# Antibody Fv design against a bacterial mitomycin resistance protein

Target, mitomycin resistance protein: MNPAKVDRARLHRLEDLPNIGKACAADLRLIGITTPAQLTGRDPYELYDLLCVATATRQDPCMIDVFVSIVRFMDGGPSQPWWAYTAERKARQAAQRQPSAR

Starting Fv: VH: EVQLVQSGAEVKKPGESLKISCKGSGYSSVVPLVGWVRQMPGKGLEWMGFINMYFGDTNYAPSFQGQVTISADKSISTAYLQWSSLKASDTAMYYCARYRRGDKDSSSFSWGQGTLVTVSS VL: DIQMTQSPSSLSASVGDRVTITCRASQSIDDDLAWYQQKPGKAPKLLIYAADNLESGVPSRFSGSGSGTDFTLTISSLQPEDFATYYCQQLDDWPYTFGQGTKVEIK

In silico complex, binder last:
Amino acid sequence: MNPAKVDRARLHRLEDLPNIGKACAADLRLIGITTPAQLTGRDPYELYDLLCVATATRQDPCMIDVFVSIVRFMDGGPSQPWWAYTAERKARQAAQRQPSAR
Amino acid sequence: EVQLVQSGAEVKKPGESLKISCKGSGYSSVVPLVGWVRQMPGKGLEWMGFINMYFGDTNYAPSFQGQVTISADKSISTAYLQWSSLKASDTAMYYCARYRRGDKDSSSFSWGQGTLVTVSS
Amino acid sequence: DIQMTQSPSSLSASVGDRVTITCRASQSIDDDLAWYQQKPGKAPKLLIYAADNLESGVPSRFSGSGSGTDFTLTISSLQPEDFATYYCQQLDDWPYTFGQGTKVEIK
């Protein structure tokens, strides 16, 4: 759903979540997520890794940003477009490649 | 293709406990979404609930919440359906099913062969 | 929960007949509907997914149509092996409910 149209009081389907369309809902079902409530407290990077395993395919990194957006929304955060989280992901990935700079 | 192999038929008396199993086998051991379907004699199919095999969380259909326990042992790719105290009305065929992703992001299920549970005095 | 209503609950037909089974959802499920065939003592067999897509290995005499709330399974020329019970299932929202079934019997 368009993040601007999301209504926290009317969450039933996976597609009621921000940034989630038919394809992303199918991805979530493939990794065993059938309701929005199942996202509370999850690690979006672990969800991404599980999706890559379940599909035997390296998924688009933007899928991490989508998963961050829905997990944080379900943890009480605002409804945001997935690209709001891209800089954070890239910073984390850069830190992992250069652990000596810690 | 993952095959689902269920435990054998059971004949039980009311008040007894029971745990039946559904094991995934084949090329992939990762089957994150597995669920159970009841079919009472001469009746239709009823969705009981799911388990996420990786995280272990469950989602029960409302009419089955508190009536059965769904569990898993992911180390052996096995899901379970359990009753603490069987009733005659639990007499049914029980299928396990795993989620399948089809073409165009469609959803469907692959089915186990079924486990017949008979509960009678 | 999304209620799925099949019609008819049973029918009698002869080999060669055209058979039509309908399924109505209590709310829009877009095209998230599957059709199954079940024979006594066997697990359900997928025939149609996403309302109108034929599953691999299913004969072309089977077809599905519809979207939203009203869906149809058609068997264009009934064969002896098609006498079975047919179920629709919605996969739009948990719980993924089934229709009550349609028994197709020999006339």

All structures and outcomes here come from a structure prediction model, not from experiments.

## Mutant 1

Carrying H:P32W, H:L33D and H:R101V, the binder is predicted to bind far worse than its parent, the starting Fv. (H: and L: mark the heavy and light chains, each numbered sequentially; target residues have no prefix.)

In the parent, H:P32 rests on I31, H:L33 on G32 and T34, and H:R101 lies across A26 and L30 to pair with D27. The mutant has no reliable pose. Valine cannot form that salt bridge, but any of the three changes could be responsible.

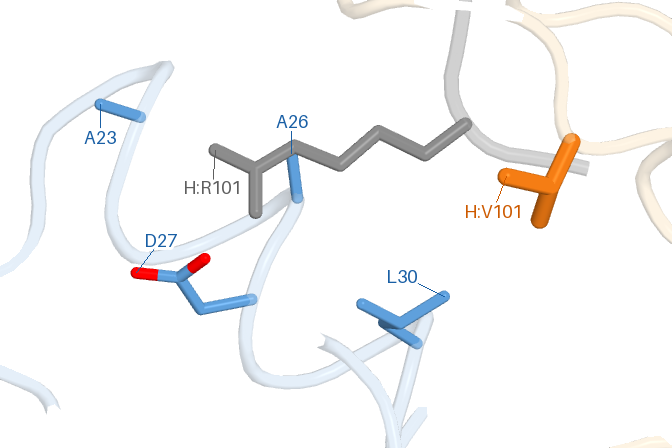
H:R101V overlaid on the parent's pose, with the old side chain gray, the new one orange and target residues A23, A26, D27 and L30 blue. Dashes in these pictures mark polar contacts in a single prediction; the text goes by what most predictions agree on, which may be fewer bonds.

## Mutant 2

Put simply, H:Y99R and L:D93A make the modelled binder stick much less tightly. H:Y99 covers R29 and L30 in the parent, and L:D93 lies against R13. No dependable pose emerges. Adding a positive charge beside one target arginine and removing a negative charge beside another could both hurt.

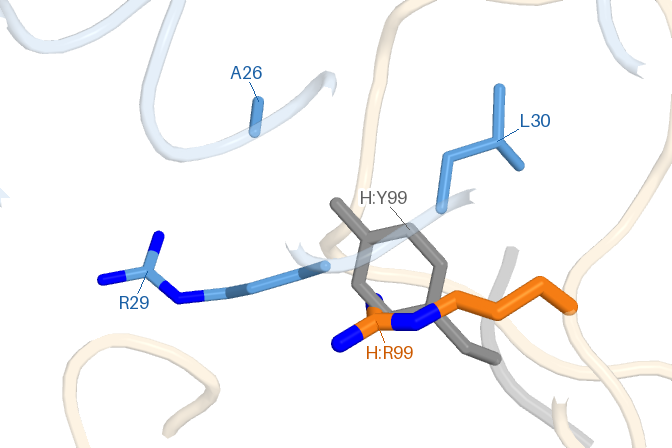
H:Y99R with A26, R29 and L30.

## Mutant 3

With H:Y54R and H:Y99Q in place, the binder is predicted to fall far short of the parent. H:Y54 normally hydrogen-bonds to E46 and packs against E46 and L50. Arginine could in principle pair with E46, but the complex is too uncertain to tell. Both changes remove aromatic rings, so lost packing is a plausible cause.

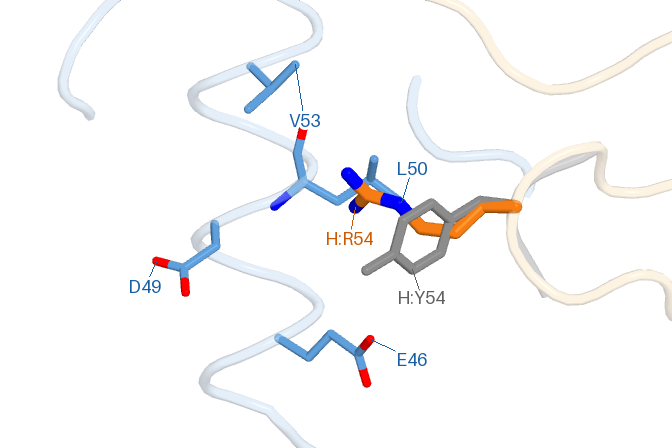
H:Y54R overlaid on the parent's pose, near E46, D49, L50 and V53.

## Mutant 4

In predicted binding, H:D57N and H:D105N make the binder far inferior to the parent. H:D57 hydrogen-bonds to Q38 and forms a salt bridge with R42, while H:D105 sits against A23. The amides keep the shape but drop the charge, and no trustworthy pose remains. The R42 bridge is the likelier loss, though the changes are not separated.

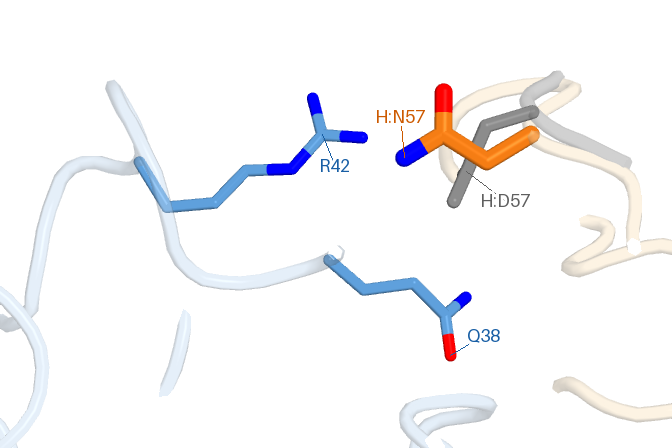
H:D57N overlaid on the parent's pose, near Q38 and R42.

## Mutant 5

Carrying H:L33P, H:K104T and L:D92E, the binder is severely impaired in modelled binding. The parent's L:D92 pairs with R13 and makes a backbone hydrogen bond with R29, but sits near the like-charged E15. H:K104 only grazes K22. Glutamate retains the potential repulsion, and proline may distort CDR-H1 beside G32 and T34. With no credible pose, neither idea can be checked.

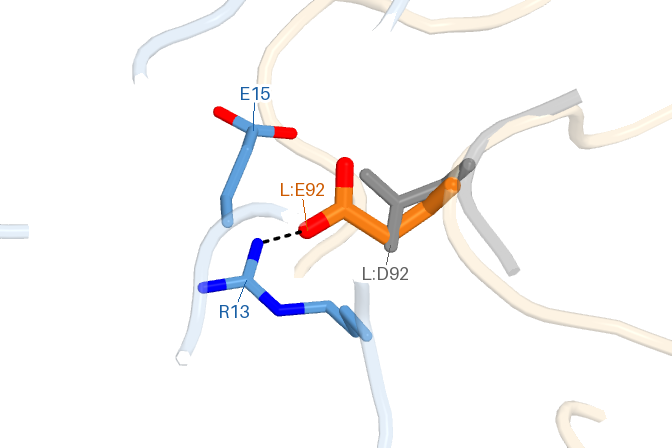
L:D92E with R13 and E15.

## Mutant 6

H:F55I and L:L91F are expected to loosen the binder's grip greatly. The parent's H:F55 nestles among R42, E46, L47 and L50, whereas L:L91 just brushes R29. The mutant finds no convincing placement. Isoleucine may fill the ring's niche poorly, or the added light-chain bulk may not fit.

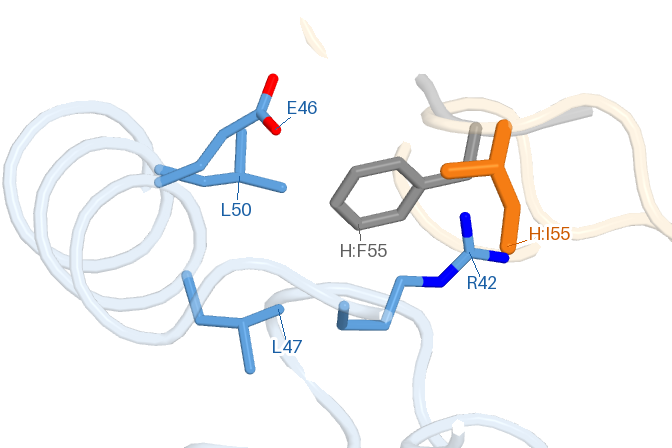
H:F55I overlaid on the parent's pose, among R42, E46, L47 and L50.

## Mutant 7

With H:S107L and L:D92Y in place, the modelled binder appears to outbind the parent. H:L107 packs against R29, which serine hardly reached. L:Y92 trades the R13 salt bridge and the backbone bond with R29 for packing and a backbone hydrogen bond with R13.

L:D32 now bridges to R13, and neither light-chain position holds a negative charge near E15. Some packing on E46 and T35 is lost, but better coverage of the arginines and less repulsion may outweigh it. This mutant becomes the parent.

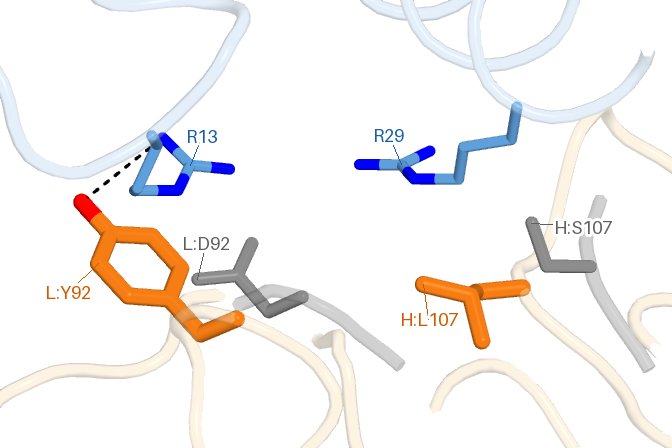
L:D92Y and H:S107L with R13 and R29.

## Mutant 8

H:N59F and H:D105Y leave the binder far inferior to the new parent in predicted binding. In that parent, H:N59 only skims T34 and T35, and H:D105 lies against A23 and A26. No reliable pose results. Two large rings replacing small polar groups may crowd the interface.

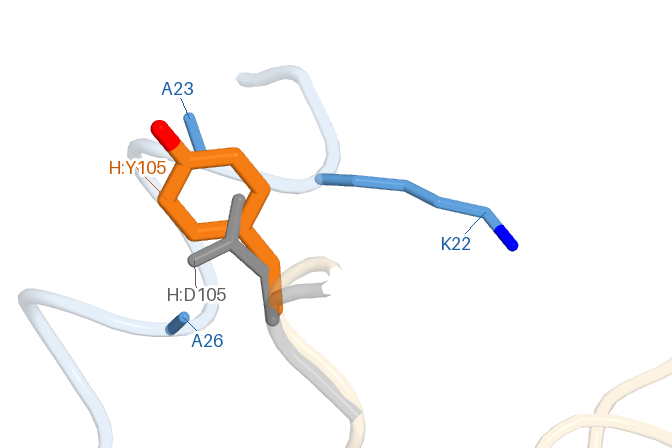
H:D105Y with K22, A23 and A26.

## Mutant 9

Carrying H:L33Y and H:Y99S, the binder is heavily impaired in computed binding. Tyrosine adds bulk where leucine meets G32 and T34, while serine removes the ring covering R29 and L30. The pose is unresolved, but this is another setback involving H:Y99, which suggests that its ring matters.

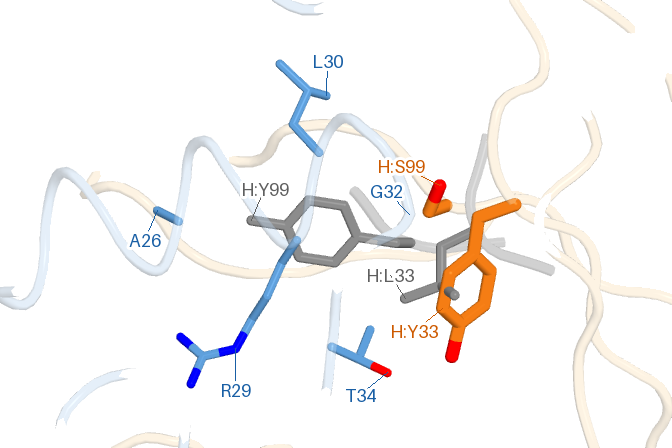
H:L33Y and H:Y99S with A26, R29, L30, G32 and T34.

## Mutant 10

Put simply, H:L33T and H:R101S are predicted to make the binder stick far less tightly. Besides bridging to D27 and covering A26 and L30, the parent's H:R101 hydrogen-bonds to the backbone of A23. Serine lacks the reach and charge for this, and threonine offers G32 and T34 less surface than leucine. Either could explain why no firm pose appears.

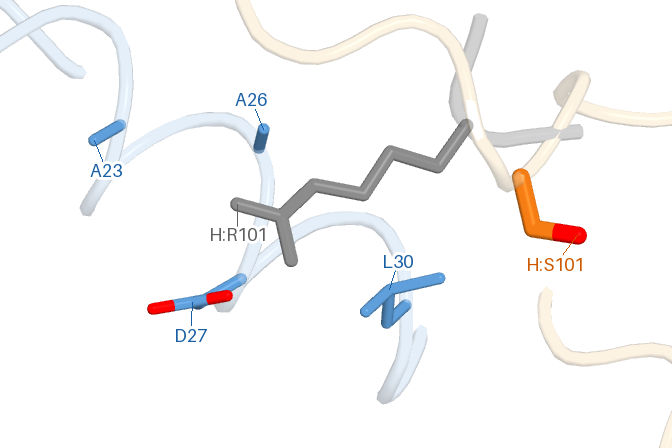
H:R101S with A23, A26, D27 and L30.

## Mutant 11

With H:L33G and L:Y96R in place, the modelled binder badly underperforms the parent. Glycine removes the side chain resting on G32 and T34, and arginine puts a positive charge where L:Y96 lightly touches R29. A cavity and charge repulsion are both plausible, but there is no dependable pose to inspect.

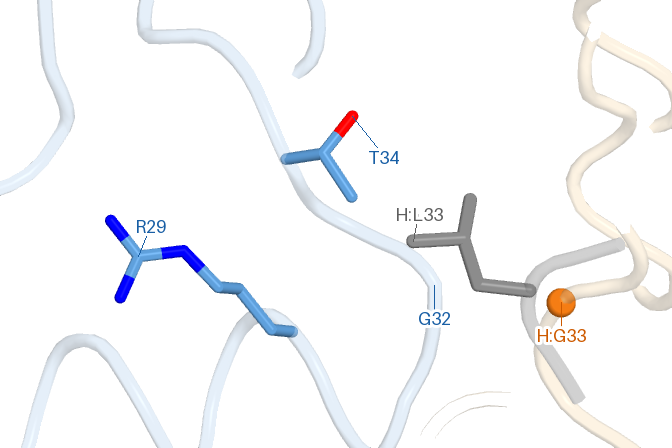
H:L33G with R29, G32 and T34.

## Mutant 12

In predicted binding, H:P32L and H:R101K make the binder superior to the parent. H:P32 has no persistent contact in the current parent, whereas leucine reaches L30 and I31. H:K101 gives up the hydrogen bond to A23 but keeps the D27 salt bridge and the packing on A26 and L30.

H:L33 also reaches R29, and H:Y54 packs on E46 again. The gain probably reflects added hydrophobic contact with the charge pair preserved. Both changes pass into the next parent.

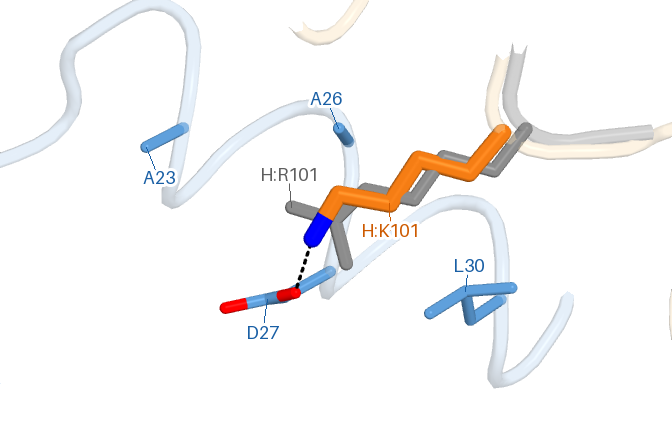
H:R101K with A23, A26, D27 and L30.

## Mutant 13

Carrying L:W94D and L:P95L, the binder is impaired in predicted binding. Neither original residue holds a steady contact. L:D94 now touches T35 and H:F55 reaches I33, while L:L95 stays off the target. However, H:L33 loses R29 and L:D93 loses R13. Removing the proline may reshape CDR-L3, though the contacts do not settle the cause.

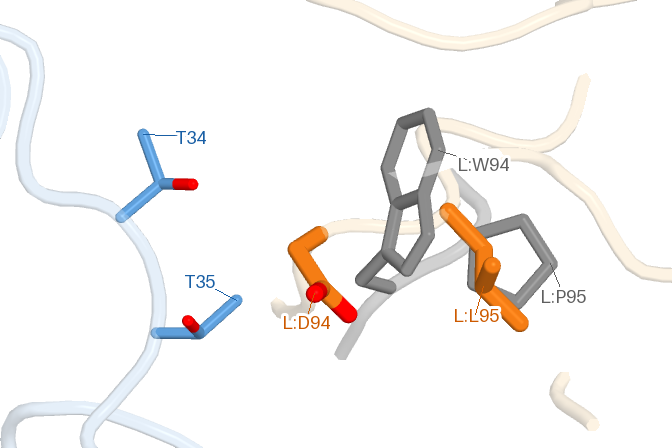
L:W94D and L:P95L with T34 and T35.

## Mutant 14

H:L33Q, H:S106L and L:W94D make the modelled binder stick more tightly than the parent. Leucine at H:33 packed against R29, G32 and T34. Glutamine keeps G32 and hydrogen-bonds to the L30 backbone, something leucine's side chain cannot do. H:L106 grazes K22 as serine did, and L:D94 scarcely meets T34.

New packing joins H:L32 to L50, H:F50 to T34 and H:F55 to I33, while H:Y99 loses a hydrogen bond to A26 and H:D105 leaves K22 and A26. Glutamine is the likeliest contributor, but is not isolated. Since L:W94D appears here too, suspicion for mutant 13 shifts toward L:P95L. All three changes are carried forward.

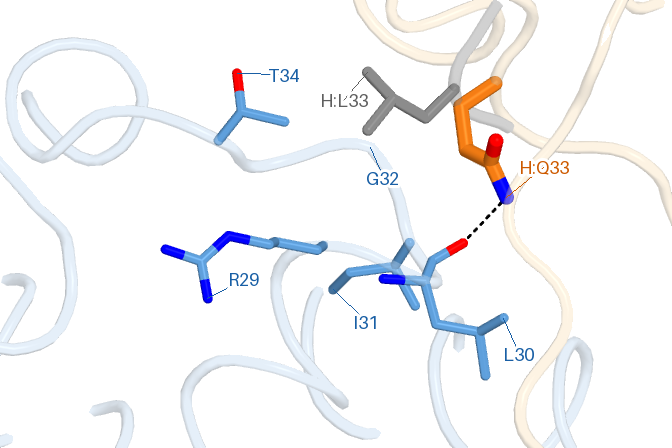
H:L33Q with R29, L30, I31, G32 and T34.

## Mutant 15

With H:Y54M and H:D57A in place, the binder is predicted to trail the parent by a wide margin. Methionine keeps L50 but loses the hydrogen bond and packing with E46. Alanine abandons Q38 and the R42 salt bridge. Although H:F55 picks up Q38, H:N52 loses its bond to I31, and CDR-H1 loses packing on L50 and G32. The two polar anchors seem to steady their neighbours too.

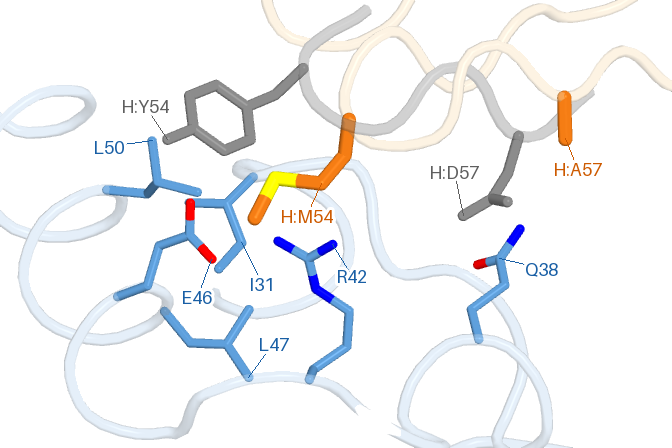
H:Y54M and H:D57A with I31, Q38, R42, E46, L47 and L50.

## Mutant 16

In computed binding, H:N52A and H:Y99E make the binder far inferior to the parent. H:N52 hydrogen-bonds to the backbone of I31 and G32, whereas alanine only brushes G32, T34 and Q38. H:E99 keeps contact with R29 and adds a salt bridge, while H:F55 slips off E46. The new charge pair apparently cannot make up for the missing backbone bonds, the missing ring, or both.

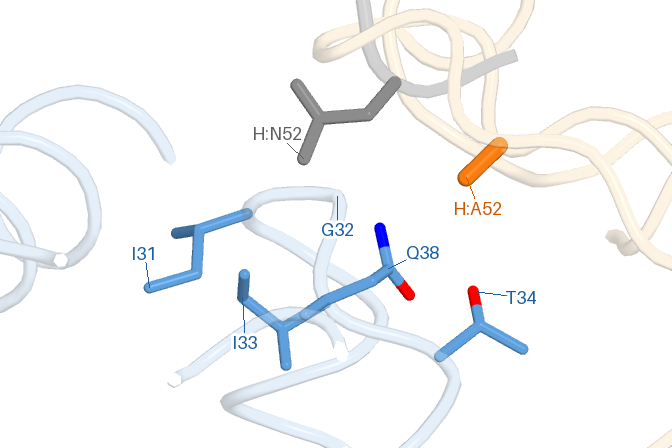
H:N52A with I31, G32, I33, T34 and Q38.

## Mutant 17

Carrying H:N52D and H:D57S, the binder is greatly impaired in predicted binding. No credible pose survives. Asparagine probably donates hydrogen bonds to the backbone carbonyls of I31 and G32, which charged aspartate cannot do. Serine, meanwhile, cannot replace the salt bridge to R42.

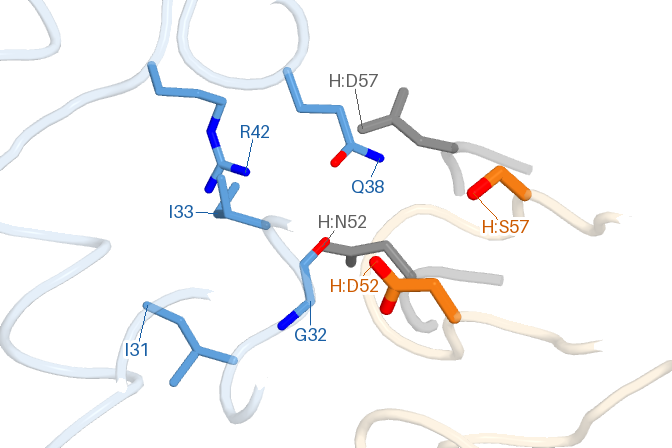
H:N52D and H:D57S with I31, G32, I33, Q38 and R42.

## Mutant 18

Put simply, H:Q33F and L:Y92D are expected to make the binder stick less tightly. Phenylalanine packs against G32 and T34 but forfeits the L30 hydrogen bond. Aspartate swaps tyrosine's packing and hydrogen bonds with R13 for a salt bridge, regains the backbone bond with R29, and again sits near E15. The result fits the readings of mutants 7 and 14 without separating the two changes.

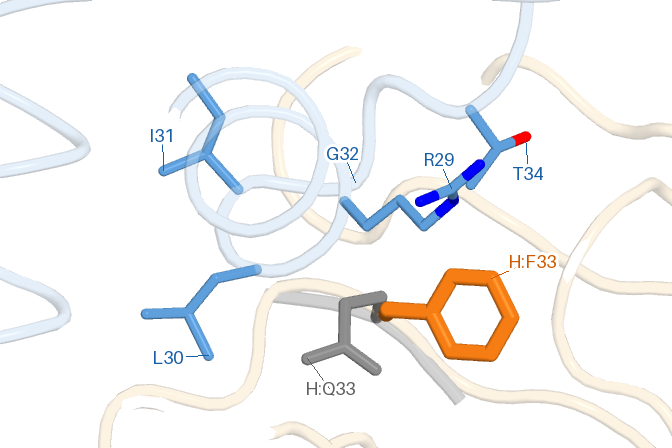
H:Q33F with R29, L30, I31, G32 and T34.

## What the target wants

Mutant 14 is the best design, with a confidently modelled interface and predicted binding far better than the start. It carries H:P32L, H:L33Q, H:R101K, H:S106L, H:S107L, L:D92Y and L:W94D.

Final sequence: VH: EVQLVQSGAEVKKPGESLKISCKGSGYSSVVLQVGWVRQMPGKGLEWMGFINMYFGDTNYAPSFQGQVTISADKSISTAYLQWSSLKASDTAMYYCARYRKGDKDLLSFSWGQGTLVTVSS VL: DIQMTQSPSSLSASVGDRVTITCRASQSIDDDLAWYQQKPGKAPKLLIYAADNLESGVPSRFSGSGSGTDFTLTISSLQPEDFATYYCQQLYDDPYTFGQGTKVEIK

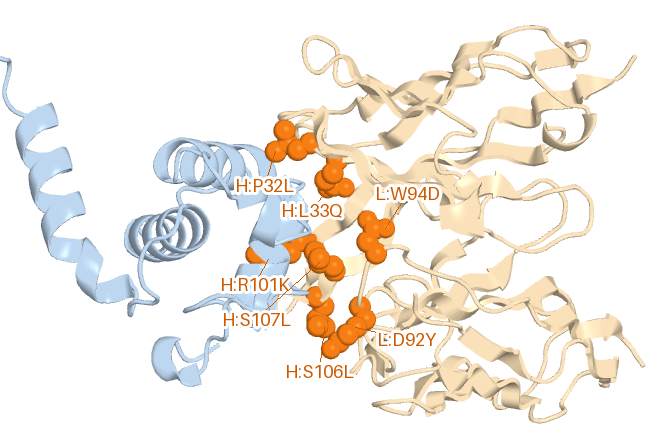
The final complex, with the target pale blue, the binder pale orange and the changed side chains as orange spheres.

Every mutant combines changes, so preferences at single positions are inferences. The predictions favor side-chain hydrogen bonds to the target backbone from L30 to G32, supplied by H:Q33 and H:N52. Beside these, they favor leucine at H:32 against I31 and L50, phenylalanine at H:55 among I33, R42, E46, L47 and L50, and tyrosine at H:54 to cover L50 and bond to E46.

The favored charge pairs are aspartate at H:57 with R42 and a long basic side chain at H:101 with D27. L:D31 and L:D32 also pair with K22, though neither is varied. R13 and R29 appear better served by packing, from L:Y92, H:Y99 and H:L107, than by an acid at L:92 or H:99.

The predictions argue against neutralizing H:57, shortening H:101, removing the amide at H:52 or stripping the rings from H:54, H:55 and H:99. They also discourage negative charge near E15 and positive charge beside R29.